Q: The target is the putative metallo-hydrolase YflN.

Its sequence: MIRLAEDLELLRGFPPYAVNVYLMGGVLVDAGTRFATGRILRQLRGRKIEAHVLTHAHPDHQGASRAVCETFGVPLWCGEADADAAETEGLIMARMPPHWLSRTVGPRWTGPAHPVSRRLREGDDVGGFTVLETPGHTAGHISFWRERDRVLVLGDVVANLHIYLGVAMLREPERVFSLDPAENRRSARRIAALEPRLIAFGHGPPLRDPRRFARFVERFAD

The starting binder: MYDLLLKLLKDDDPEVLAVALFTFFPLAEGKRENGDPEVTEEEFEELKKAFKKRFPGNRWINEYI

Structure prediction before any mutation:
Amino acid sequence: MIRLAEDLELLRGFPPYAVNVYLMGGVLVDAGTRFATGRILRQLRGRKIEAHVLTHAHPDHQGASRAVCETFGVPLWCGEADADAAETEGLIMARMPPHWLSRTVGPRWTGPAHPVSRRLREGDDVGGFTVLETPGHTAGHISFWRERDRVLVLGDVVANLHIYLGVAMLREPERVFSLDPAENRRSARRIAALEPRLIAFGHGPPLRDPRRFARFVERFAD
Amino acid sequence: MYDLLLKLLKDDDPEVLAVALFTFFPLAEGKRENGDPEVTEEEFEELKKAFKKRFPGNRWINEYI
């Protein structure tokens, strides 16, 4: 694992930063695609895990959730508006924007559904972080904020990845994967106003430059 | 999976190509880590050649695949 901040570690990925999974104060944040199951379980061996949480119920963030929860005997948590999708077989895909591309590839990434035992809301505590509701990408998308050192675990409100080159580049999520892009931009503006010292993304390496994030958000035409 | 990825690589749409990469990398991980049966060894070797040809500047393909 790579230490990013106090009680925040990034699991090593394949390739690095393509689909990020974090250990946040004993809580596993996200679970990659179903293909990441072995890599995730192997890196958690010997670690104390108390719960597993999703930033959102998408195929590339939920893939190993059941395996993690069953292997470590820990509960699954997620944002209230995404919870039924996380716990109901087939519903993650049914809620994706209707696009032939996402509907073709999404089922191949998706892992099995698993019961959600906490439906998180704004202000809840998870792993020493405060839940922020950051909707738009999905209805129940959540981020995790620690004010004392201004650390943010963002999810997919903004990506920091140029997939063609494998390097850092701030990008909005692809429209084919976002339920409500305008709402997502409002969530991104809220995040920029917090001036986080560290942003940990769902995709891409961490960013320690709040001005770069703010300038990116300022370019939104809407 | 094999036929799907080859089809996606023929598209010129940047979104389709991004999805092809986001599909190929997890597939490669599954193959390497678990012997994932989504593609045969022969199919996987052909996919590697196709992706390398389509994205010759991609550092992840060059370093990890």

A: All structures and binding effects here are computed estimates that only experiments could confirm.

Q: I'm tempted to drop the binder mutant Leu27 to Ser. Would that mean missing a better binder?

A: No, drop it; predicted binding declines. In the binder's second helix, leucine and serine alike only graze the target's Phe35, so that contact doesn't explain the loss. Serine's lower helix propensity may matter. The starting design remains the baseline.

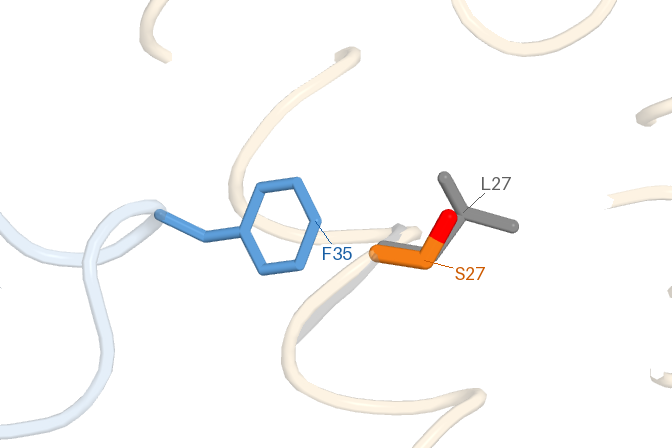
Binder Leu27 to Ser beside target Phe35, with the old side chain gray, the new one orange and target residues blue. The close-ups each come from a single predicted structure, whose polar contacts are dashed; some don't hold up in repeat predictions, and the text doesn't count them.

Q: After Asn58 to Leu and Tyr64 to Leu, does the binder attach better?

A: No, it is predicted to attach less well. Loop residue Asn58 hydrogen-bonds to the backbone of the target's Ile163 and Tyr164, which leucine's side chain cannot do. In the last helix, Tyr64 lies against the target's Phe14, Pro15 and Pro16, while leucine keeps only Phe14. Either loss could be responsible.

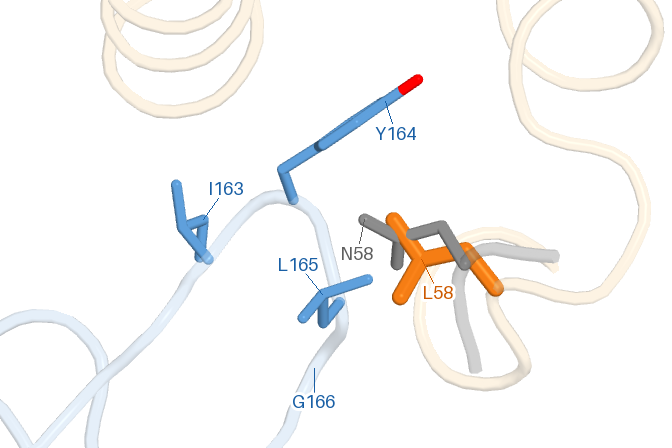
Binder Asn58 to Leu with target Ile163, Tyr164, Leu165 and Gly166.

Q: Would Glu15 to His with Gly57 to Tyr help or hurt?

A: Neither, by prediction. In the second helix, histidine replaces a like-charge encounter with the target's Glu174 with a hydrogen bond. Loop position 57 only brushes the target's Leu165 with either residue. The chemistry looks friendlier, yet the pair brings no net gain.

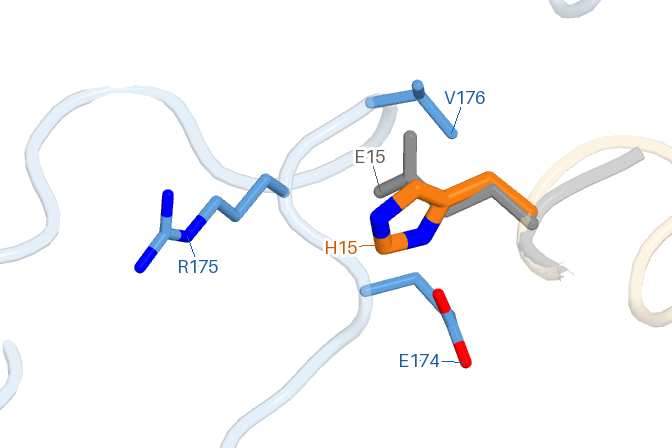
Binder Glu15 to His with target Glu174, Arg175 and Val176.

Q: Would skipping Leu17 to Asp cost me a better binder?

A: No, modelled binding is about the same. Aspartate rests against the target's Tyr164 as leucine does, suggesting that this second-helix position doesn't need a greasy side chain.

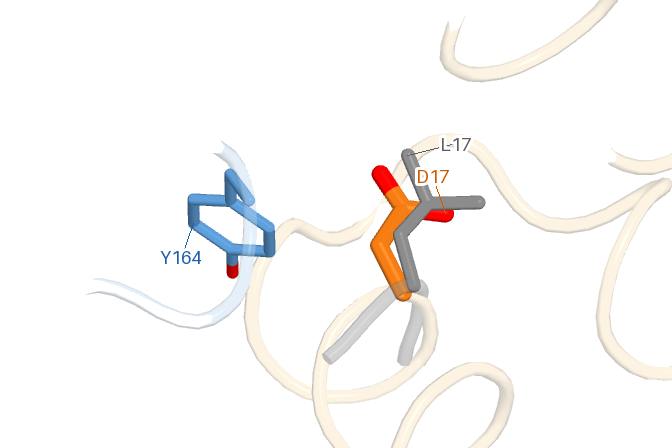
Binder Leu17 to Asp beside target Tyr164.

Q: Does Leu27 to Ala make the binder attach better?

A: No, it is expected to attach about as before. Alanine gives up the faint contact with the target's Phe35, so leucine's bulk seems dispensable. Alanine favors helices more than serine does, which could explain their different results.

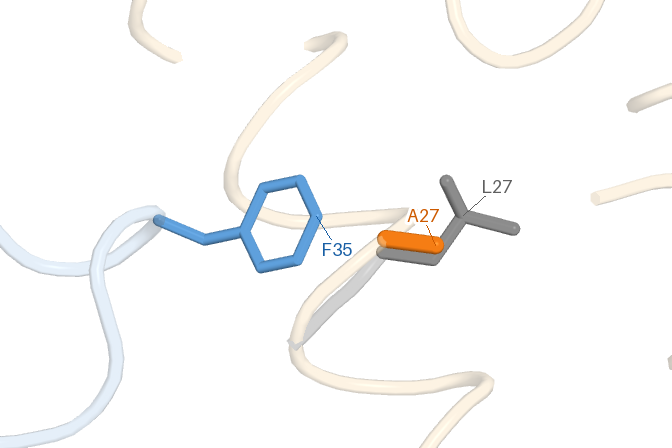
Binder Leu27 to Ala beside target Phe35.

Q: Would Phe25 to Arg help or hurt the interaction?

A: Hurt, the predictions say. This second-helix ring sits on the target's Pro15, whereas arginine lies against the target's Ala18. Farther off, the binder's Leu4 and Leu8 lose contact with the target's Thr104 and Trp100, respectively. A flexible, charged chain probably suits this nonpolar patch poorly.

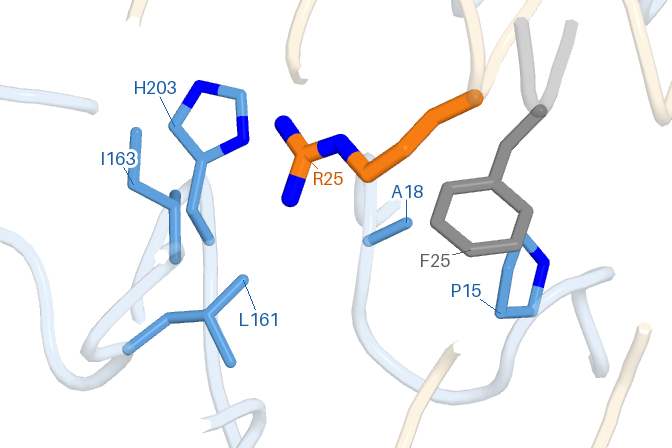
Binder Phe25 to Arg with target Pro15, Ala18, Leu161, Ile163 and His203.

Q: I'm inclined to leave out Met1 to Leu. Would I miss an improvement?

A: No, predicted binding is about the same. At the binder's N-terminus, both residues lean on the target's Arg108, and either nonpolar chain seems adequate.

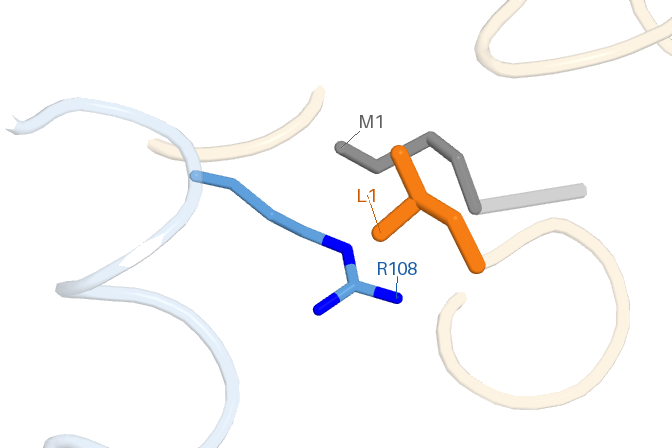
Binder Met1 to Leu beside target Arg108.

Q: Does the Phe25 to Met mutant attach better than the baseline?

A: No, it attaches less well in the model. Methionine still reaches the target's Pro15, but the binder's Pro14 and Leu21 lose their interactions with the target's Tyr164. Taken with arginine, this suggests that the position wants a flat, rigid ring, and that being nonpolar is not enough.

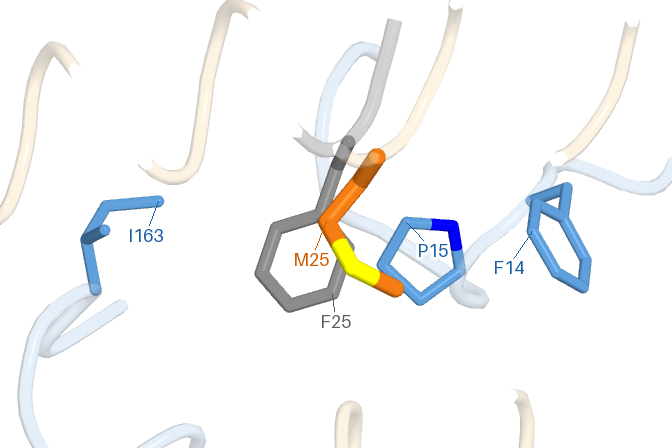
Binder Phe25 to Met with target Phe14, Pro15 and Ile163.

Q: Do Thr23 to Trp and Trp60 to Tyr together help or hurt?

A: Neither is predicted. In the second helix, Thr23 skims the target's Val105 and Trp109, while tryptophan settles against its Thr104, Val105 and Arg108. In the last helix, Tyr60 keeps the target's Pro15, Leu161 and Gly166, loses Ala18 and Ile163, and hydrogen-bonds to the Pro16 backbone. The edits may offset each other, or both may matter little.

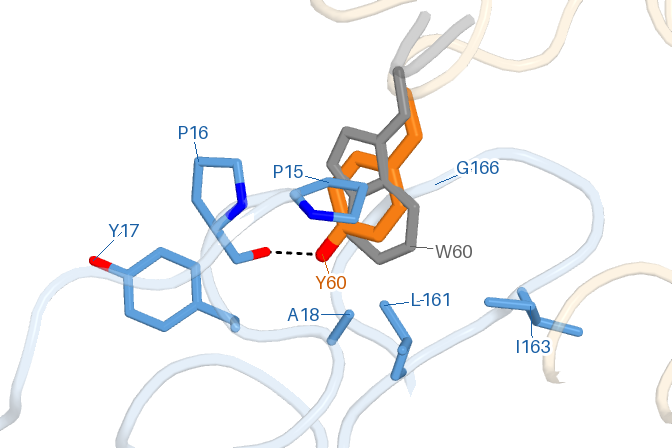
Binder Trp60 to Tyr with target Pro15, Pro16, Tyr17, Ala18, Leu161, Ile163 and Gly166.

Q: If I drop Thr23 to Val, do I lose a better binder?

A: No, computed binding is about level. Swapping a hydroxyl for a methyl gives firmer contact with the target's nonpolar Val105 and Trp109, but the binder's Phe22 leaves the target's Leu161, perhaps cancelling any benefit.

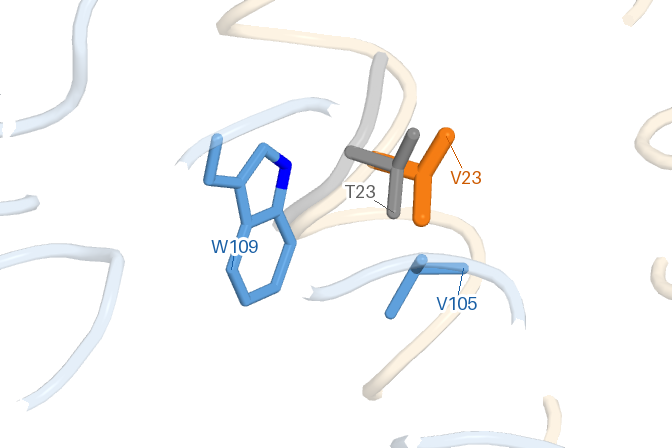
Binder Thr23 to Val with target Val105 and Trp109.

Q: After Leu17 to Glu, is the attachment stronger?

A: No, the prediction is much as before. Glutamate also lies against the target's Tyr164, although the binder's Phe55 loses touch with that ring. Both acidic residues are tolerated here.

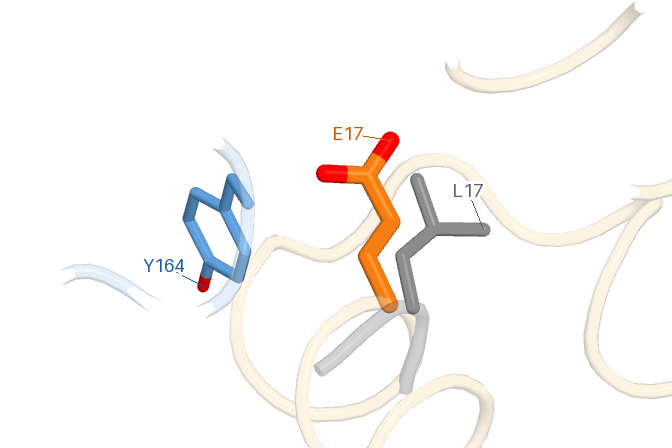
Binder Leu17 to Glu beside target Tyr164.

Q: Would Glu38 to Gln help or hurt?

A: Neither, going by the model. This loop residue keeps its contact with the target's Phe35 but loses salt bridges to the target's Arg34 and Arg108. The binder's Asp36 now pairs with Arg34, which may compensate.

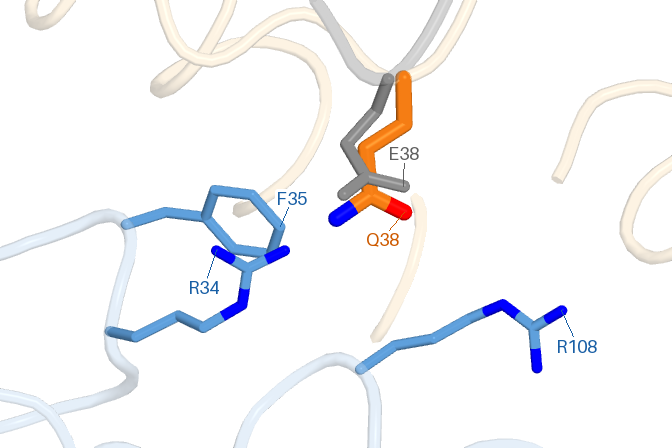
Binder Glu38 to Gln with target Arg34, Phe35 and Arg108.

Q: I'm tempted to drop Pro26 to Ser. Would that mean missing a better binder?

A: Yes, keep it; it is predicted to bind better. Proline, within the second helix, touches the target's Thr33 and Phe35, and serine keeps only Phe35. However, the binder's Phe22 gains the target's Val19 and Thr33 while leaving Leu161, and the binder's Val19 reaches the target's Trp109. Removing proline restores a backbone NH and may let the helix seat better. This mutant becomes the baseline.

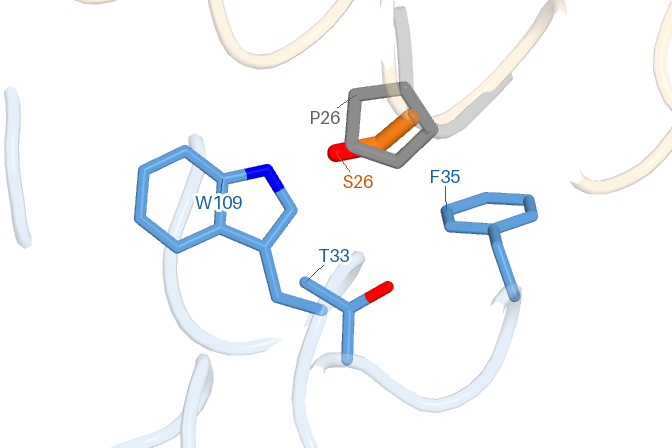
Binder Pro26 to Ser with target Thr33, Phe35 and Trp109.

Q: With Glu15 to Arg and Val19 to Ile added, does the binder attach better?

A: No, predicted attachment is about as before. Arginine lies against the target's Glu174 without forming a salt bridge, and glutamate's hydrogen bond to the target's Arg175 backbone is gone. One helical turn along, isoleucine meets the same target residues as valine: Leu101, Val105, Trp109 and Phe177. The extra carbon finds no new partner.

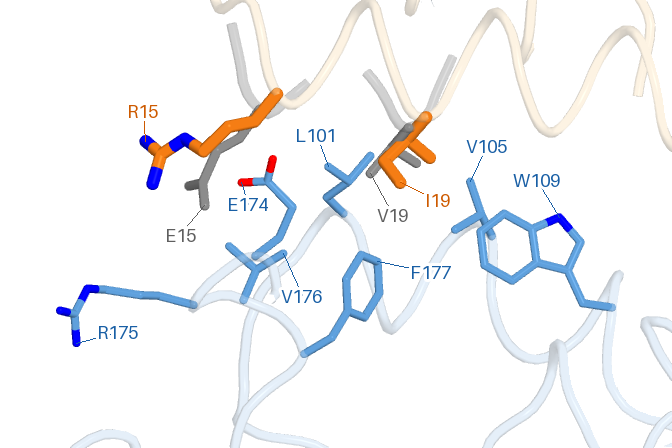
Binder Val19 to Ile and Glu15 to Arg with target Leu101, Val105, Trp109, Glu174, Arg175, Val176 and Phe177.

Q: Would Glu29 to Asp help or hurt the interaction?

A: Help, according to the prediction. This second-helix residue keeps its salt bridge to the target's Arg39 while trading the target's Phe35 and Ala36 for Phe14. The binder's Trp60 also regains contact with the target's Ile163, lost with Ser26. The shorter acid may hold the charge pair with less freedom to move. Asp29 joins Ser26 in the baseline.

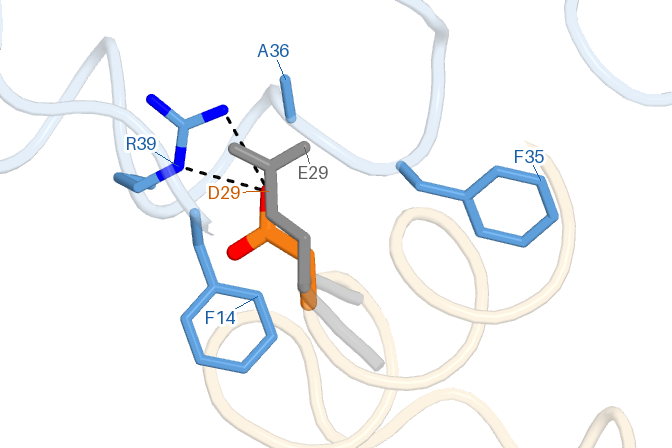
Binder Glu29 to Asp with target Phe14, Phe35, Ala36 and Arg39.

Q: Suppose I skip Leu8 to Gly with Pro14 to Asn. Would I miss a better binder?

A: No, drop it; modelled binding declines. Leu8, in the first helix, rests on the target's Trp100, which glycine hardly reaches. Early in the second helix, Asn14 makes a backbone hydrogen bond to the target's Tyr164, which proline only grazes in the baseline. Glycine's lost packing and weak helix preference are plausible causes, but neither edit is tested alone.

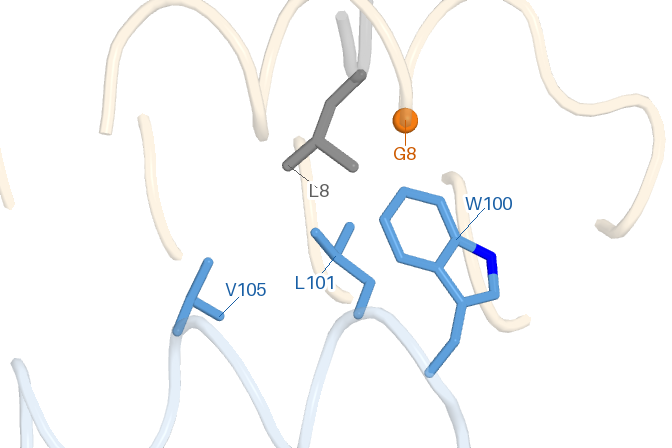
Binder Leu8 to Gly with target Trp100, Leu101 and Val105.

Q: After Glu15 to Ile and Trp60 to Phe, does the binder attach better?

A: Yes, it is expected to attach better. Isoleucine touches the target's Glu174 without glutamate's charge repulsion, though it loses the target's Val176. Phe60 keeps the target's Pro15, Leu161, Ile163 and Gly166, giving up Ala18, and the binder's Phe25 gains Ile163. The smaller ring may let its neighbors fit more snugly. Mutants with His15 or Arg15 also remove the repulsion without a gain, so charge relief alone is a doubtful explanation. The credit belongs to the pair, and both enter the baseline.

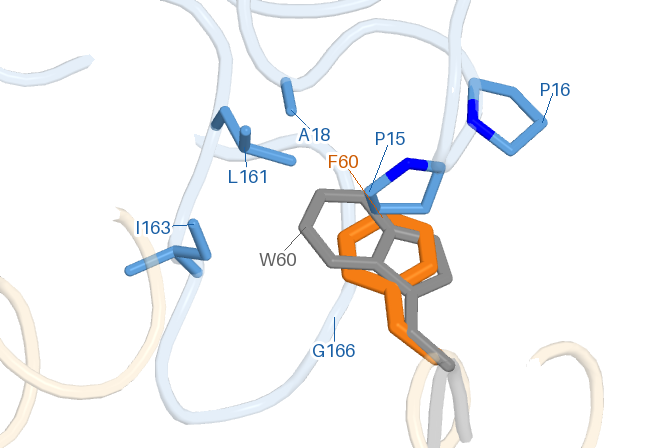
Binder Trp60 to Phe with target Pro15, Pro16, Ala18, Leu161, Ile163 and Gly166.

Q: Would Glu33 to His help or hurt?

A: Neither, in the predictions. Late in the second helix, glutamate forms a salt bridge with the target's Arg42 and touches its Gly38 and Arg39. Histidine has a backbone hydrogen bond to Arg42 instead and touches the target's Phe14 and Arg39. The binder's Asn34 also gains hydrogen bonds to the target's backbone, possibly making up for the lost bridge. The baseline stays.

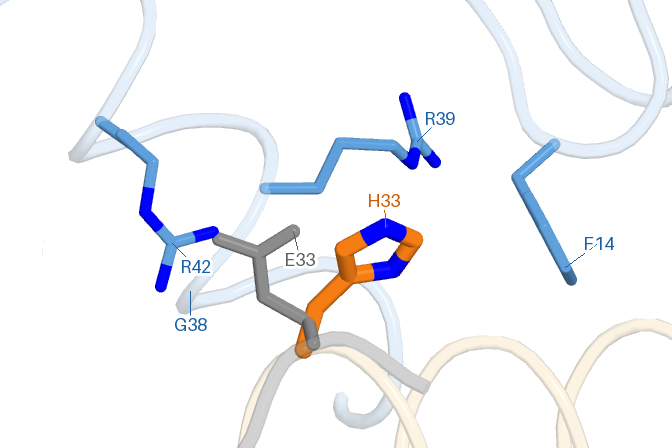
Binder Glu33 to His with target Phe14, Gly38, Arg39 and Arg42.

Q: Which design is best overall?

A: The one carrying Glu15 to Ile, Pro26 to Ser, Glu29 to Asp and Trp60 to Phe. It is predicted to bind far better than the start, with a confidently modelled interface.

Its sequence: MYDLLLKLLKDDDPIVLAVALFTFFSLADGKRENGDPEVTEEEFEELKKAFKKRFPGNRFINEYI

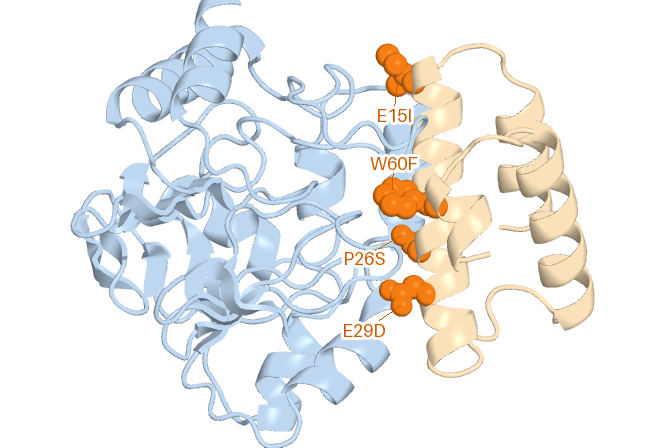
The final complex, with the target pale blue, the binder pale orange and side chains that differ from the start as orange spheres.

Q: What does this target want from a binder?

A: The predictions favor a largely nonpolar interface centered on the binder's second helix. Binder Val19 fits among the target's Leu101, Val105, Trp109 and Phe177, with binder Phe22 reaching Trp109 and Ile163. Aromatic rings at binder positions 25, 60 and 64 gather around the target's Pro15, and binder Leu8 covers the target's Trp100.

Among polar contacts, they favor a short acid at binder position 29 facing the target's Arg39, and the binder's Asn58 bonding to the target backbone. Serine is preferred to proline at 26. Ile15 and Phe60 are supported only as a pair. Binder positions 1, 17, 23, 33 and 38 tolerate the replacements tried.

They argue against arginine or methionine at 25, serine at 27, Leu58 with Leu64, and Gly8 with Asn14. A new hydrogen bond or extra bulk does not reliably improve predicted binding here; the gains appear to come from how well neighboring residues fit together.